Client: What surface does the binder cover? The target is the AHSA1-like N-terminal domain of a Mucoromycota protein, an activator of Hsp90 ATPase: MSNWKNPNNWVNKNCFTWAKKYFSEELEGLEAQKDGHEVSINKIEDLSGDCDLNMRKGKIITIYDMALKLGFQGTLADGTEVIGSITIPEVAHDSEIDDYVFNISITDDSSAKQAIKPLIRKQLQPLICEKLDKFAGVMVETHGSDVYIEQGKLNNPPADQATNASA

The starting binder is a nanobody, numbered sequentially along its chain: QVQLVESGGGLVQAGGSLRLSCAASGSFDIILIMGWYRQAPGKQRELVAAITSSGIINYADSVKGRFTISRDNAKNTVYLQMNSLKPGDTAVYYCNLVTLYEREFYSYWGQGTQVTVSS

Folding the sequences together gives this model.
């Protein structure tokens, strides 16, 4: 008496638009400061790739592989302003917390501006990693029940041959 | 792996109240979502209410202000208090759980309990 079990009717939800909003809400405004230096993430410069939630035989499967580019702004203790980006080339469903790669690029780079990098690596990256590590659980918590019900069972009216509202 | 025991359905007059219960047992690390869905004959199954482990509660617009979802984590039980019932609430009500177990996510469904609201 299972209302959800059909091996040929997969339920899938594209979560990319949600993911874009979620990363903006959670990552923009993250900040760190140490030794008079400060830095913050001020925008999501780019998010690309795929982000889906899928149901198979009562198992909810997160399927994502995205590239994320963050803009940052900082000020060194001497007043020097530093602007740049942090590129995380792979945010994937099988990423472990230690798997994330952070590529830091500084606009109009100079030797003085390099002081921002230890602040980012030691203080800001752990905050970003914590958010990334929680992403799959938050996605399932937000969308998991809707994916199972929304799509795979109710796309075609049974027996009545009513006009099909495609899903 | 997980068993769900639903109770509390039945026949009630319009304007009346019912309280549904769903108790979970079996293998899980965390119950991420506990929820109630309903399906009337010839209609799509729809979300009624859900409550997450973080305390976020969602209600269908049609039941807001009349239904209250709650969970008892010590008993792994979710409740749906249904007040001011209308004939349009007549449906089979299903309990659904979304769990985390050994790093994997699972969805489980109860057998359903009939709620009938007479006018």
């Amino acid at each position: 008496m299972s209302n959800w079990k059909n091996p040929n009717n997969w339920v899938n939800k594209n979560c990319f638009t949600w993911a874009k909003k979620y990363f903006s809400e959670e990552l923009e405004g993250l900040e760190a400061q140490k030794d008079g230096h400060e830095v913050s993430i001020n925008k999501i410069e780019d998010l690309s790739g795929d982000c889906d939630l899928n149901m198979r035989k009562g198992k909810i499967i997160t399927i994502y592989d995205m590239a994320l580019k963050l803009g940052f702004q900082g000020t060194l203790a001497d007043g020097t302003e530093v602007i740049g980006s942090i590129t995380i080339p792979e945010v994937a469903h099988d990423s472990e917390i230690d798997d994330y790669v952070f590529n830091i690029s500084i606009t109009d780079d100079s030797s003085a501006k390099q002081a921002i990098k230890p602040l980012i690596r030691k203080q800001l990256q752990p905050l970003i990693c914590e958010k990334l590590d929680k992403f799959a659980g938050v996605m399932v918590e937000t969308h998991g029940s809707d994916v199972y019900i929304e799509q795979g069972k109710l796309n075609n009216p049974p027996a009545d041959q009513a006009t099909n509202a495609s899903a | 792996q997980v068993q769900l025991v639903e109770s509390g359905g039945g026949l009630v007059q319009a304007g009346g109240s019912l309280r549904l219960s769903c108790a979970a047992s079996g293998s899980f690390d965390i119950i991420l979502i506990m929820g109630w869905y309903r399906q009337a004959p010839g209609k799509q199954r729809e979300l009624v209410a859900a409550i997450t482990s973080s305390g976020i509660i969602n209600y269908a617009d049609s039941v807001k202000g009349r239904f209250t979802i709650s969970r008892d984590n010590a008993k792994n039980t979710v409740y749906l208090q249904m007040n001011s019932l209308k004939p349009g609430d007549t449906a089979v009500y299903y309990c659904n759980l979304v769990t985390l177990y050994e790093r994997e996510f699972y969805s489980y469904w109860g057998q359903g309990t009939q709620v009938t609201v007479s006018s």

Consultant: It covers a helical face around the target's Val140, Glu141 and Tyr148, and a neighbouring loop carrying Gly58, Lys59 and Ile60. All structures and binding outcomes here are computed predictions, with no assay behind them. Mutated positions are always the nanobody's and their partners the target's. The reference is the best design so far.

Client: In CDR3, Val98 and Ser107 touch Ile60, Ser107 also makes a backbone hydrogen bond with Gly58, and Arg103 grazes Glu96. Is Val98Ile + Arg103His + Ser107Met preferred over the starting design?

Consultant: Yes, it is predicted to bind better and becomes the reference. The pose shifts, Ile98 additionally reaches Gly144, and Met107 adds Met55 and Tyr148 while keeping the backbone bond. His103 has no steady partner. The larger nonpolar side chains probably cover this hydrophobic patch better, though neither is tested alone.

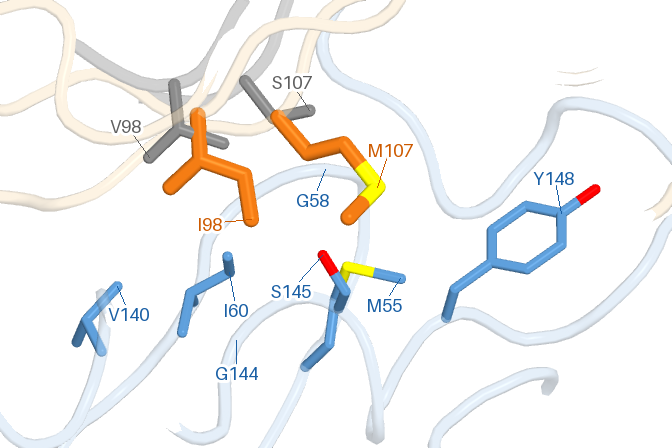
Ser107Met and Val98Ile near Met55, Ile60, Gly144 and Tyr148, with old side chains gray, new ones orange and target residues blue. These views use one predicted model apiece and draw its polar contacts as dashes; the description keeps to bonds found in a majority of the models.

Client: Ile33 in CDR1 rests on Glu141, Glu102 has no steady contact, and Met107 covers that patch. Is Ile33Val + Glu102Leu + Met107Ala likely to be harmful?

Consultant: Yes, very harmful by prediction, with no reliable placement on the target. Alanine is probably too short to bridge Met55, Ile60 and Tyr148, but the other mutations may contribute.

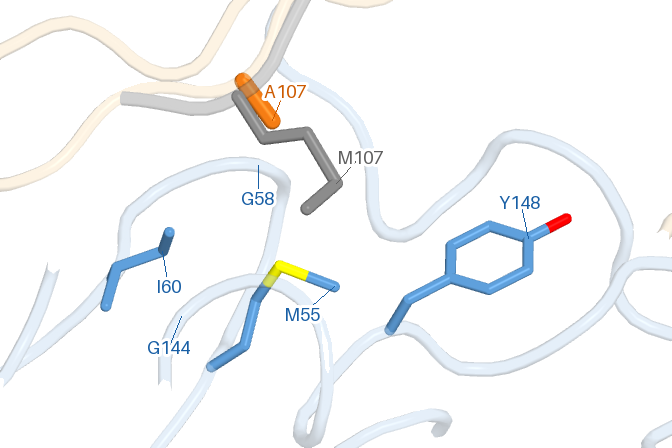
Met107Ala laid onto the reference pose, near Met55, Ile60 and Tyr148.

Client: Ser53 and Ser54 in CDR2 hydrogen-bond to Glu141. Phe105 sits against Ile60, Thr62, Ala136, Gly137 and Val140, its backbone bonded to Ile60's. Does Ser53Asp + Ser54Thr + Phe105Asp hold on more firmly?

Consultant: No, far less firmly in the prediction, and its position is uncertain. Plausibly, Asp53 repels Glu141, while Asp105 puts a charge in a largely nonpolar pocket.

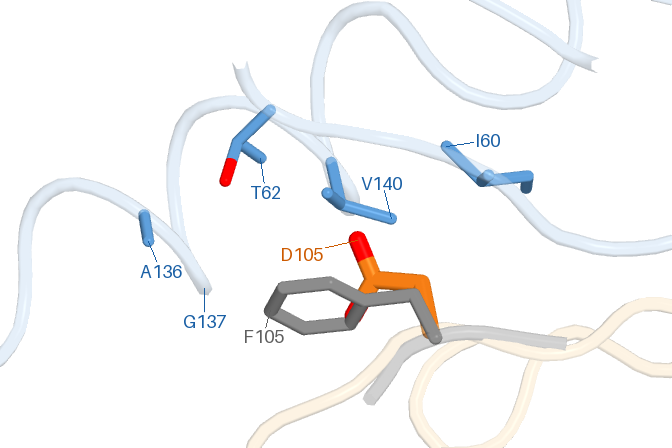
Phe105Asp laid onto the reference pose, near Ile60, Thr62 and Val140.

Client: Is binding better or worse after Ile33Leu + Ser53Thr + Phe105Leu? The first two positions contact Glu141, and the third occupies that pocket.

Consultant: Much worse, the prediction says, and no convincing complex emerges. Each mutation preserves the side chain's general chemistry, so shape may matter: leucine, for instance, lacks phenylalanine's broad, flat ring.

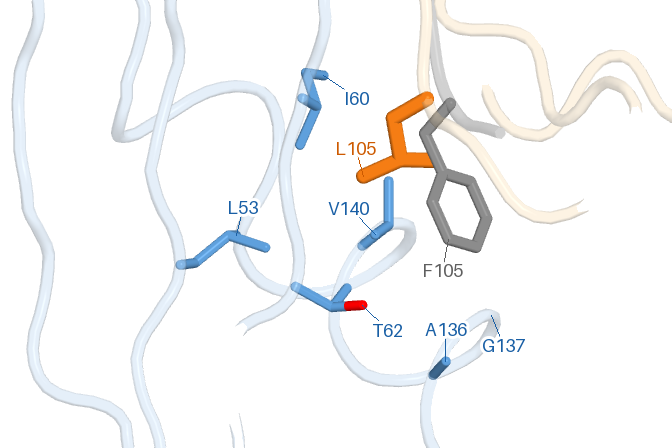
Phe105Leu laid onto the reference pose, near Ile60, Ala136 and Val140.

Client: Leu32 in CDR1 touches Val140, as does Phe105, and Tyr106 lies along Lys59. Is Leu32Tyr + Phe105Gly + Tyr106Phe preferred over the reference?

Consultant: No, the reference is predicted to bind far better, and the mutant has no dependable pose. Glycine would empty the pocket and loosen the backbone that pairs with Ile60, making it the likeliest cause.

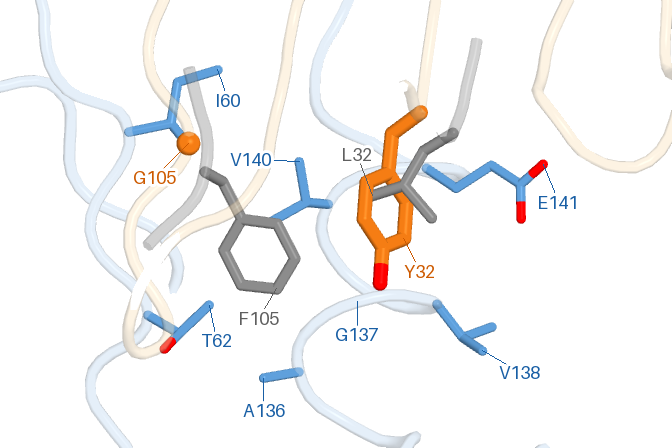
Phe105Gly and Leu32Tyr near Ile60, Gly137, Val140 and Glu141.

Client: Is Leu32Gly + Ser54Thr + Tyr106Ile likely to hurt? The current residues meet Val140, Glu141 and Lys59, respectively.

Consultant: Yes, severely, according to the prediction, which cannot place it with confidence even though Phe105 remains. Losing the leucine's nonpolar contact or the ring beside Lys59 could explain it, as could crowding at Glu141.

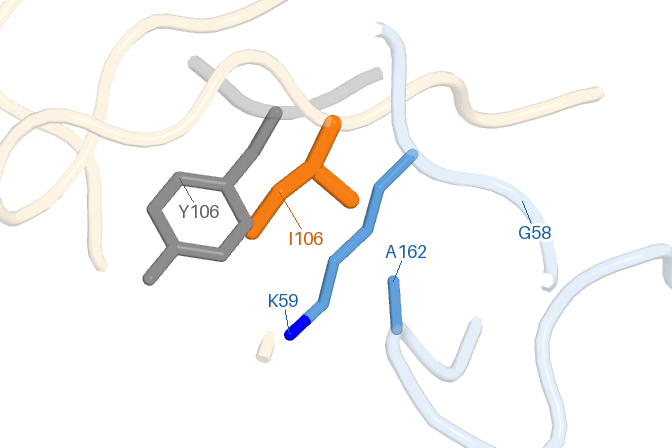
Tyr106Ile near Gly58 and Lys59.

Client: Ser53 bonds to Glu141, Phe105 fills its pocket, and Tyr108 only brushes Ala162. Does Ser53Arg + Phe105Trp + Tyr108Val grip more firmly?

Consultant: No, the computed grip is far weaker, with no trustworthy arrangement. Arginine complements glutamate in charge and tryptophan is aromatic, but either may be too bulky here.

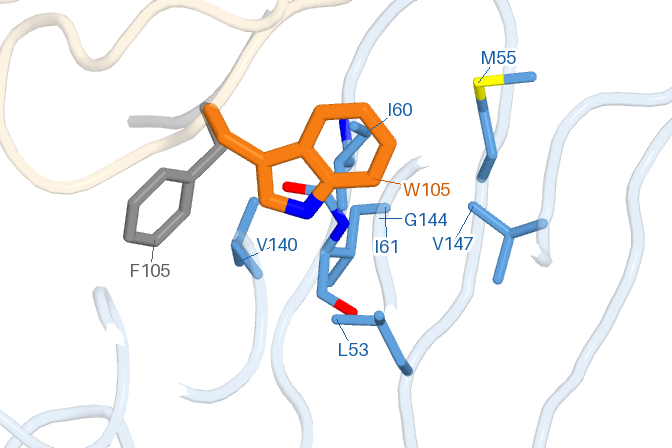
Phe105Trp laid onto the reference pose, near Met55, Ile60 and Val140.

Client: His103 has no steady partner, and Tyr106 leans on Lys59. Is binding better or worse after His103Arg + Tyr106Phe?

Consultant: Better, as predicted, so this becomes the reference. In a shifted pose, the restored Arg103 skims His93 and Ser95, and Phe106 stays on Lys59. The ring seems sufficient without its hydroxyl, but these contacts do not explain the gain.

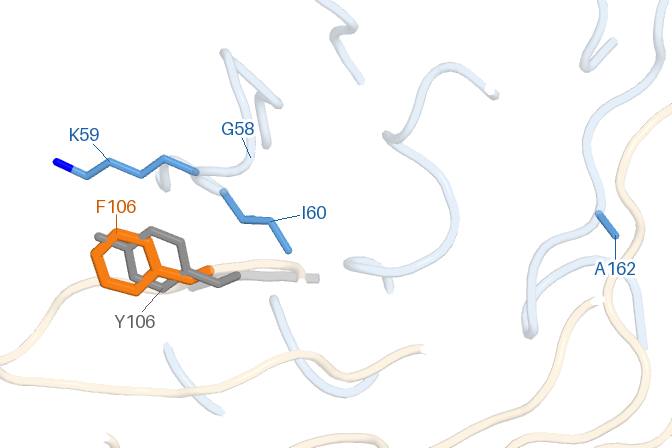
Tyr106Phe near Gly58, Lys59 and Ile60.

Client: Ile33 touches Glu141, while the nanobody's Asn58 in CDR2 and Leu100 in CDR3 make no lasting contact. Is Ile33Val + Asn58Thr + Leu100Ser preferred?

Consultant: Yes, it is expected to bind better, and all three carry forward. The pose moves, Val33 still touches Glu141, and Thr58 and Ser100 remain unengaged, so the contacts offer no clear reason. Since valine is tolerated here, the earlier loss with Ile33Val more likely comes from Met107Ala or Glu102Leu.

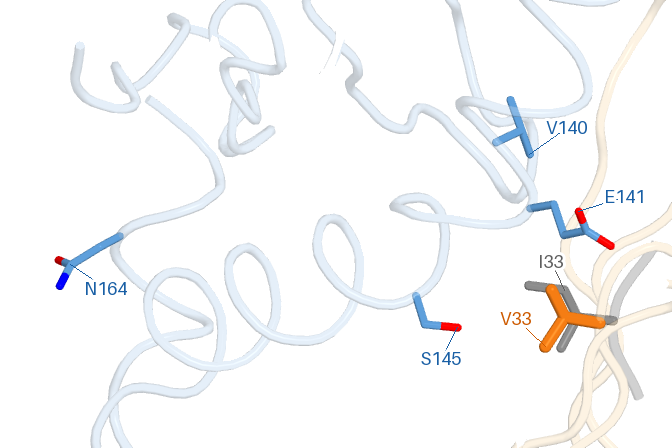
Ile33Val near Val140, Glu141 and Ser145.

Client: Leu32 now touches both Val140 and Glu141, and Phe106 rests on Lys59. Is Leu32Arg + Phe106Ala likely to be harmful?

Consultant: Yes, it is predicted to bind worse. Arg32 forms a salt bridge with Glu141 and touches Gly137, but leaves Val140. Ala106 only grazes the target loop, and the nanobody's Glu104 no longer packs against Lys59. An exposed salt bridge probably cannot repay that lost packing.

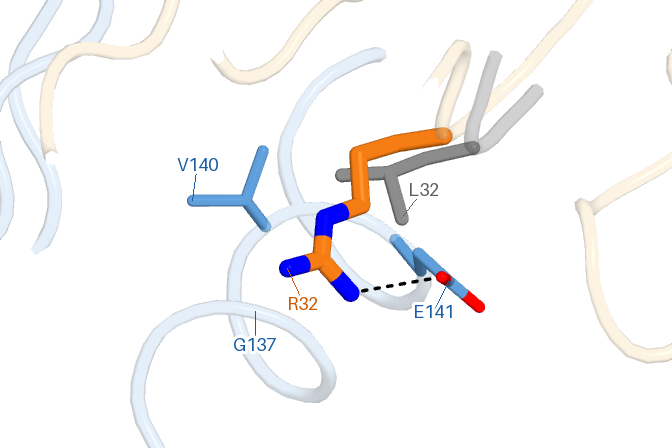
Leu32Arg near Gly137, Val140 and Glu141.

Client: Val33 and Thr52 sit against Glu141, and Met107 spans Met55, Ile60 and Tyr148. Does Val33Asn + Thr52His + Met107Tyr hold more firmly?

Consultant: No, much less firmly in the prediction. Asn33 and His52 hydrogen-bond to Glu141's backbone, Asn33 also bonds to Ser145, and Tyr107 adds contacts with Gly58 and Lys59. However, the pose shifts and the nanobody's framework Tyr37 trades Tyr148 for Ile149. The larger residues may unseat the binder, and new hydrogen bonds gain little if they merely replace bonds to water.

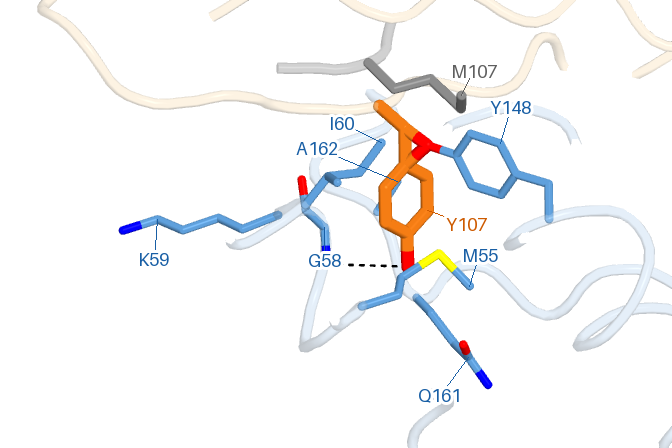
Met107Tyr near Met55, Gly58, Lys59, Ile60 and Tyr148.

Client: Val33 meets Glu141, Phe106 meets Lys59, and Met107 covers the hydrophobic patch. Is Val33Tyr + Phe106Asp + Met107Leu better or worse?

Consultant: Far worse, by prediction. Tyr33 moves to Ser145, Asp106 forms a salt bridge with Lys59, and Leu107 keeps methionine's partners. In the altered pose, Thr52 gains a hydrogen bond to Glu141, but Ser53 and Ser54 lose their backbone bonds to it, and Tyr37 loses Tyr148. Tyr33 may push CDR2 out of place, and charge may be a poor substitute for the ring at 106.

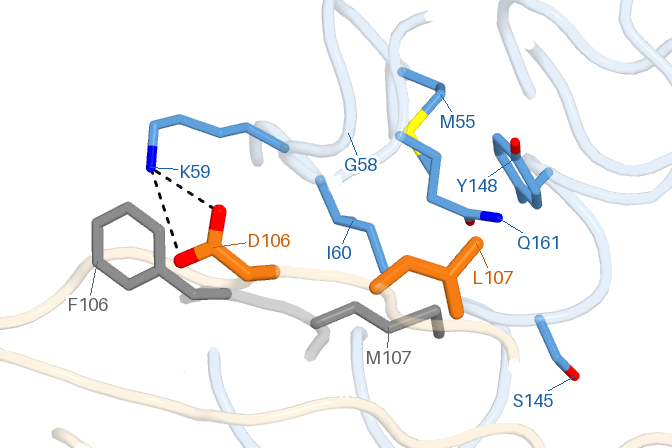
Met107Leu and Phe106Asp near Met55, Lys59, Ile60 and Tyr148.

Client: Leu32 contacts Val140 and Glu141, Ile98 contacts Ile60 and Gly144, and Phe106 contacts Lys59. Is Leu32Ala + Ile98Ala + Phe106Tyr preferred?

Consultant: No, the prediction strongly favors the reference and leaves the mutant's placement unresolved. Tyr106 works in earlier designs, so suspicion falls on the alanines, which remove nonpolar bulk facing the helix and Ile60.

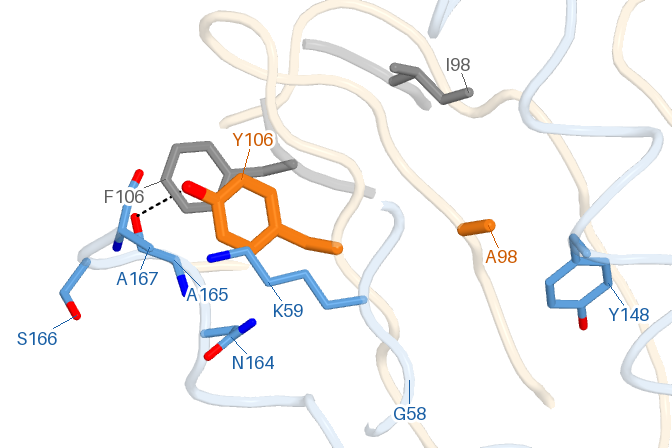
Phe106Tyr and Ile98Ala, with the target's Gly58, Lys59 and Tyr148.

Client: Ile30 and Thr99 have no steady contacts, and Phe106 lies on Lys59. Is Ile30Val + Thr99Val + Phe106Tyr likely to be harmful?

Consultant: No, it is predicted to be about neutral, and the reference stays. The pose shifts, but neither valine engages the target and Tyr106 keeps Lys59. Either ring appears adequate, hinting that Arg103 matters to the earlier gain from His103Arg + Tyr106Phe.

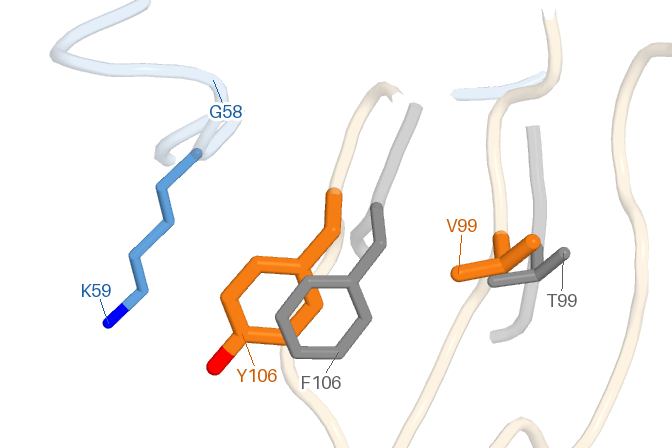
Phe106Tyr and Thr99Val, with the target's Gly58 and Lys59.

Client: Ile98 and Phe105 both press on Ile60. Does Ile98Trp + Phe105Leu hold the target more firmly?

Consultant: No, far less firmly as modelled, with no credible docking. Tryptophan may not fit between Ile60 and Gly144, and leucine may again underfill the pocket.

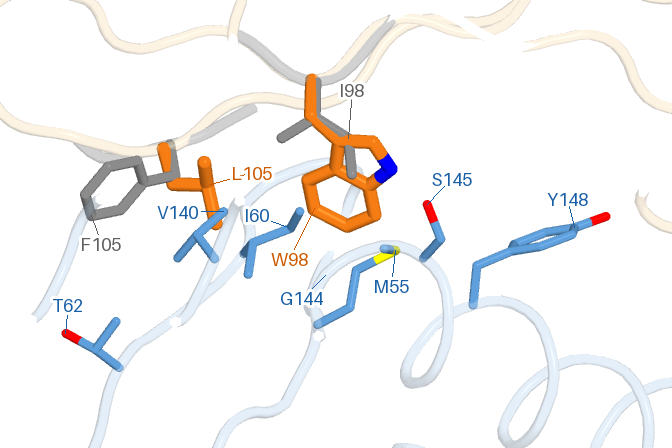
Phe105Leu and Ile98Trp laid onto the reference pose, near Ile60, Val140 and Gly144.

Client: At those same two contacts with Ile60, is Ile98Val + Phe105Ile better or worse?

Consultant: Much worse in the prediction, which settles on no reliable pose. The starting design docks with Val98, so Phe105Ile is the stronger suspect. Being hydrophobic is apparently not enough for this pocket.

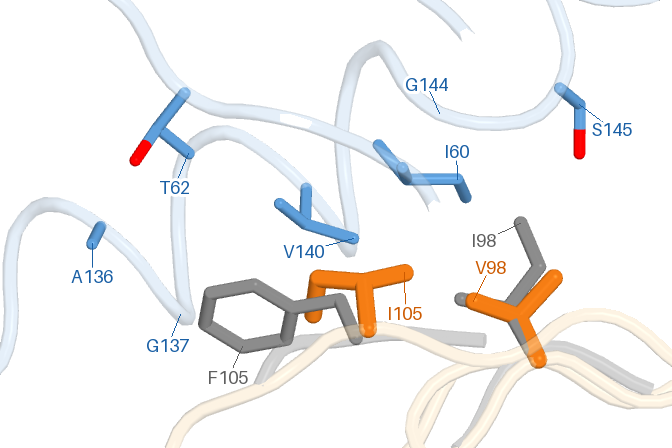
Phe105Ile and Ile98Val laid onto the reference pose, near Ile60, Val140 and Gly144.

Client: Ser54's backbone bonds to Glu141, Phe105 sits in the pocket, and Phe106 flanks Lys59. Is Ser54Phe + Phe105Ala + Phe106Met preferred?

Consultant: No, it is expected to bind far worse, and its location is unclear. CDR3 loses two rings while a small polar CDR2 residue turns bulky, and any of these could be responsible.

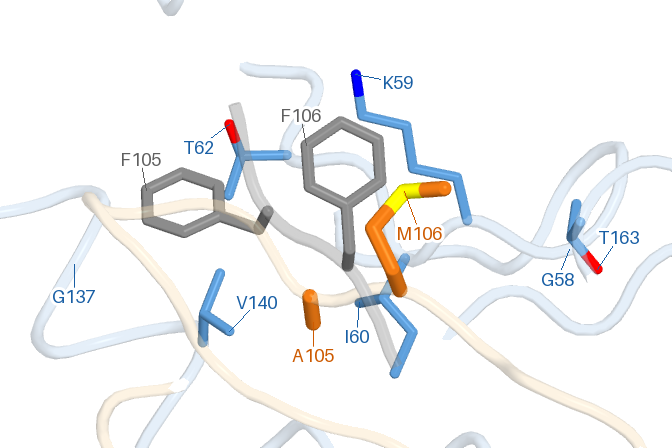
Phe105Ala and Phe106Met near Lys59, Ile60, Thr62 and Val140.

Client: Leu32 touches Val140 and Glu141, Thr52 touches Glu141, and Glu104 forms a salt bridge with Lys59. Is Leu32Tyr + Thr52Glu + Glu104Asp likely to do harm?

Consultant: Yes, predicted binding is worse. Asp104 keeps the salt bridge and Arg103 gains one with Glu96, but the pose shifts, Tyr32 exchanges Val140 for Gly137, and Tyr37 loses Tyr148. Glu52 also sits close to Glu141, so repulsion probably compounds the lost packing.

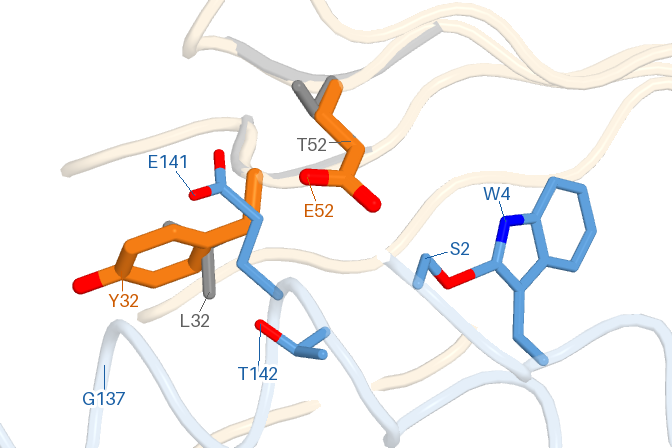
Leu32Tyr and Thr52Glu near Gly137 and Glu141, with the reference laid onto the new pose.

Client: Which design is best overall?

Consultant: The one combining Ile33Val + Asn58Thr + Val98Ile + Leu100Ser + Tyr106Phe + Ser107Met. It is predicted to bind far better than the start, with a confidently modelled interface: QVQLVESGGGLVQAGGSLRLSCAASGSFDIILVMGWYRQAPGKQRELVAAITSSGIITYADSVKGRFTISRDNAKNTVYLQMNSLKPGDTAVYYCNLITSYEREFFMYWGQGTQVTVSS

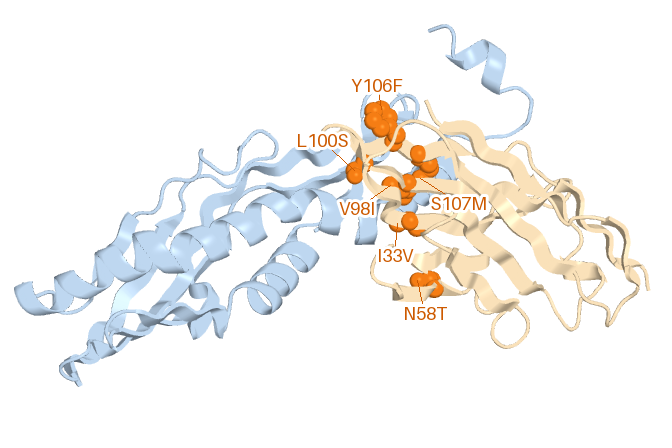
The whole final complex, target pale blue and binder pale orange, with side chains that differ from the start as orange spheres.

Client: What does this target want from a binder?

Consultant: The predictions favor a nonpolar CDR3 core around the target's Ile60: phenylalanine at 105, isoleucine at 98 and methionine at 107, with backbone bonds from 105 and 107 to the target loop. Every mutant replacing Phe105 fares far worse, although each carries other mutations too. The target's Lys59 suits an aromatic ring at 106 and an acid at 104. In the final model, the binder's Arg103 pairs with the target's Asp133, and framework Tyr37, Arg45 and Trp109 gather around the target's Tyr148.

Along the helix, the predictions favor Leu32 against Val140, and compact Val33, Thr52, Ser53 and Ser54 around Glu141. They disfavor bulky or acidic residues in that compact group, shrinking the nonpolar core, and trading packing for extra salt bridges or hydrogen bonds.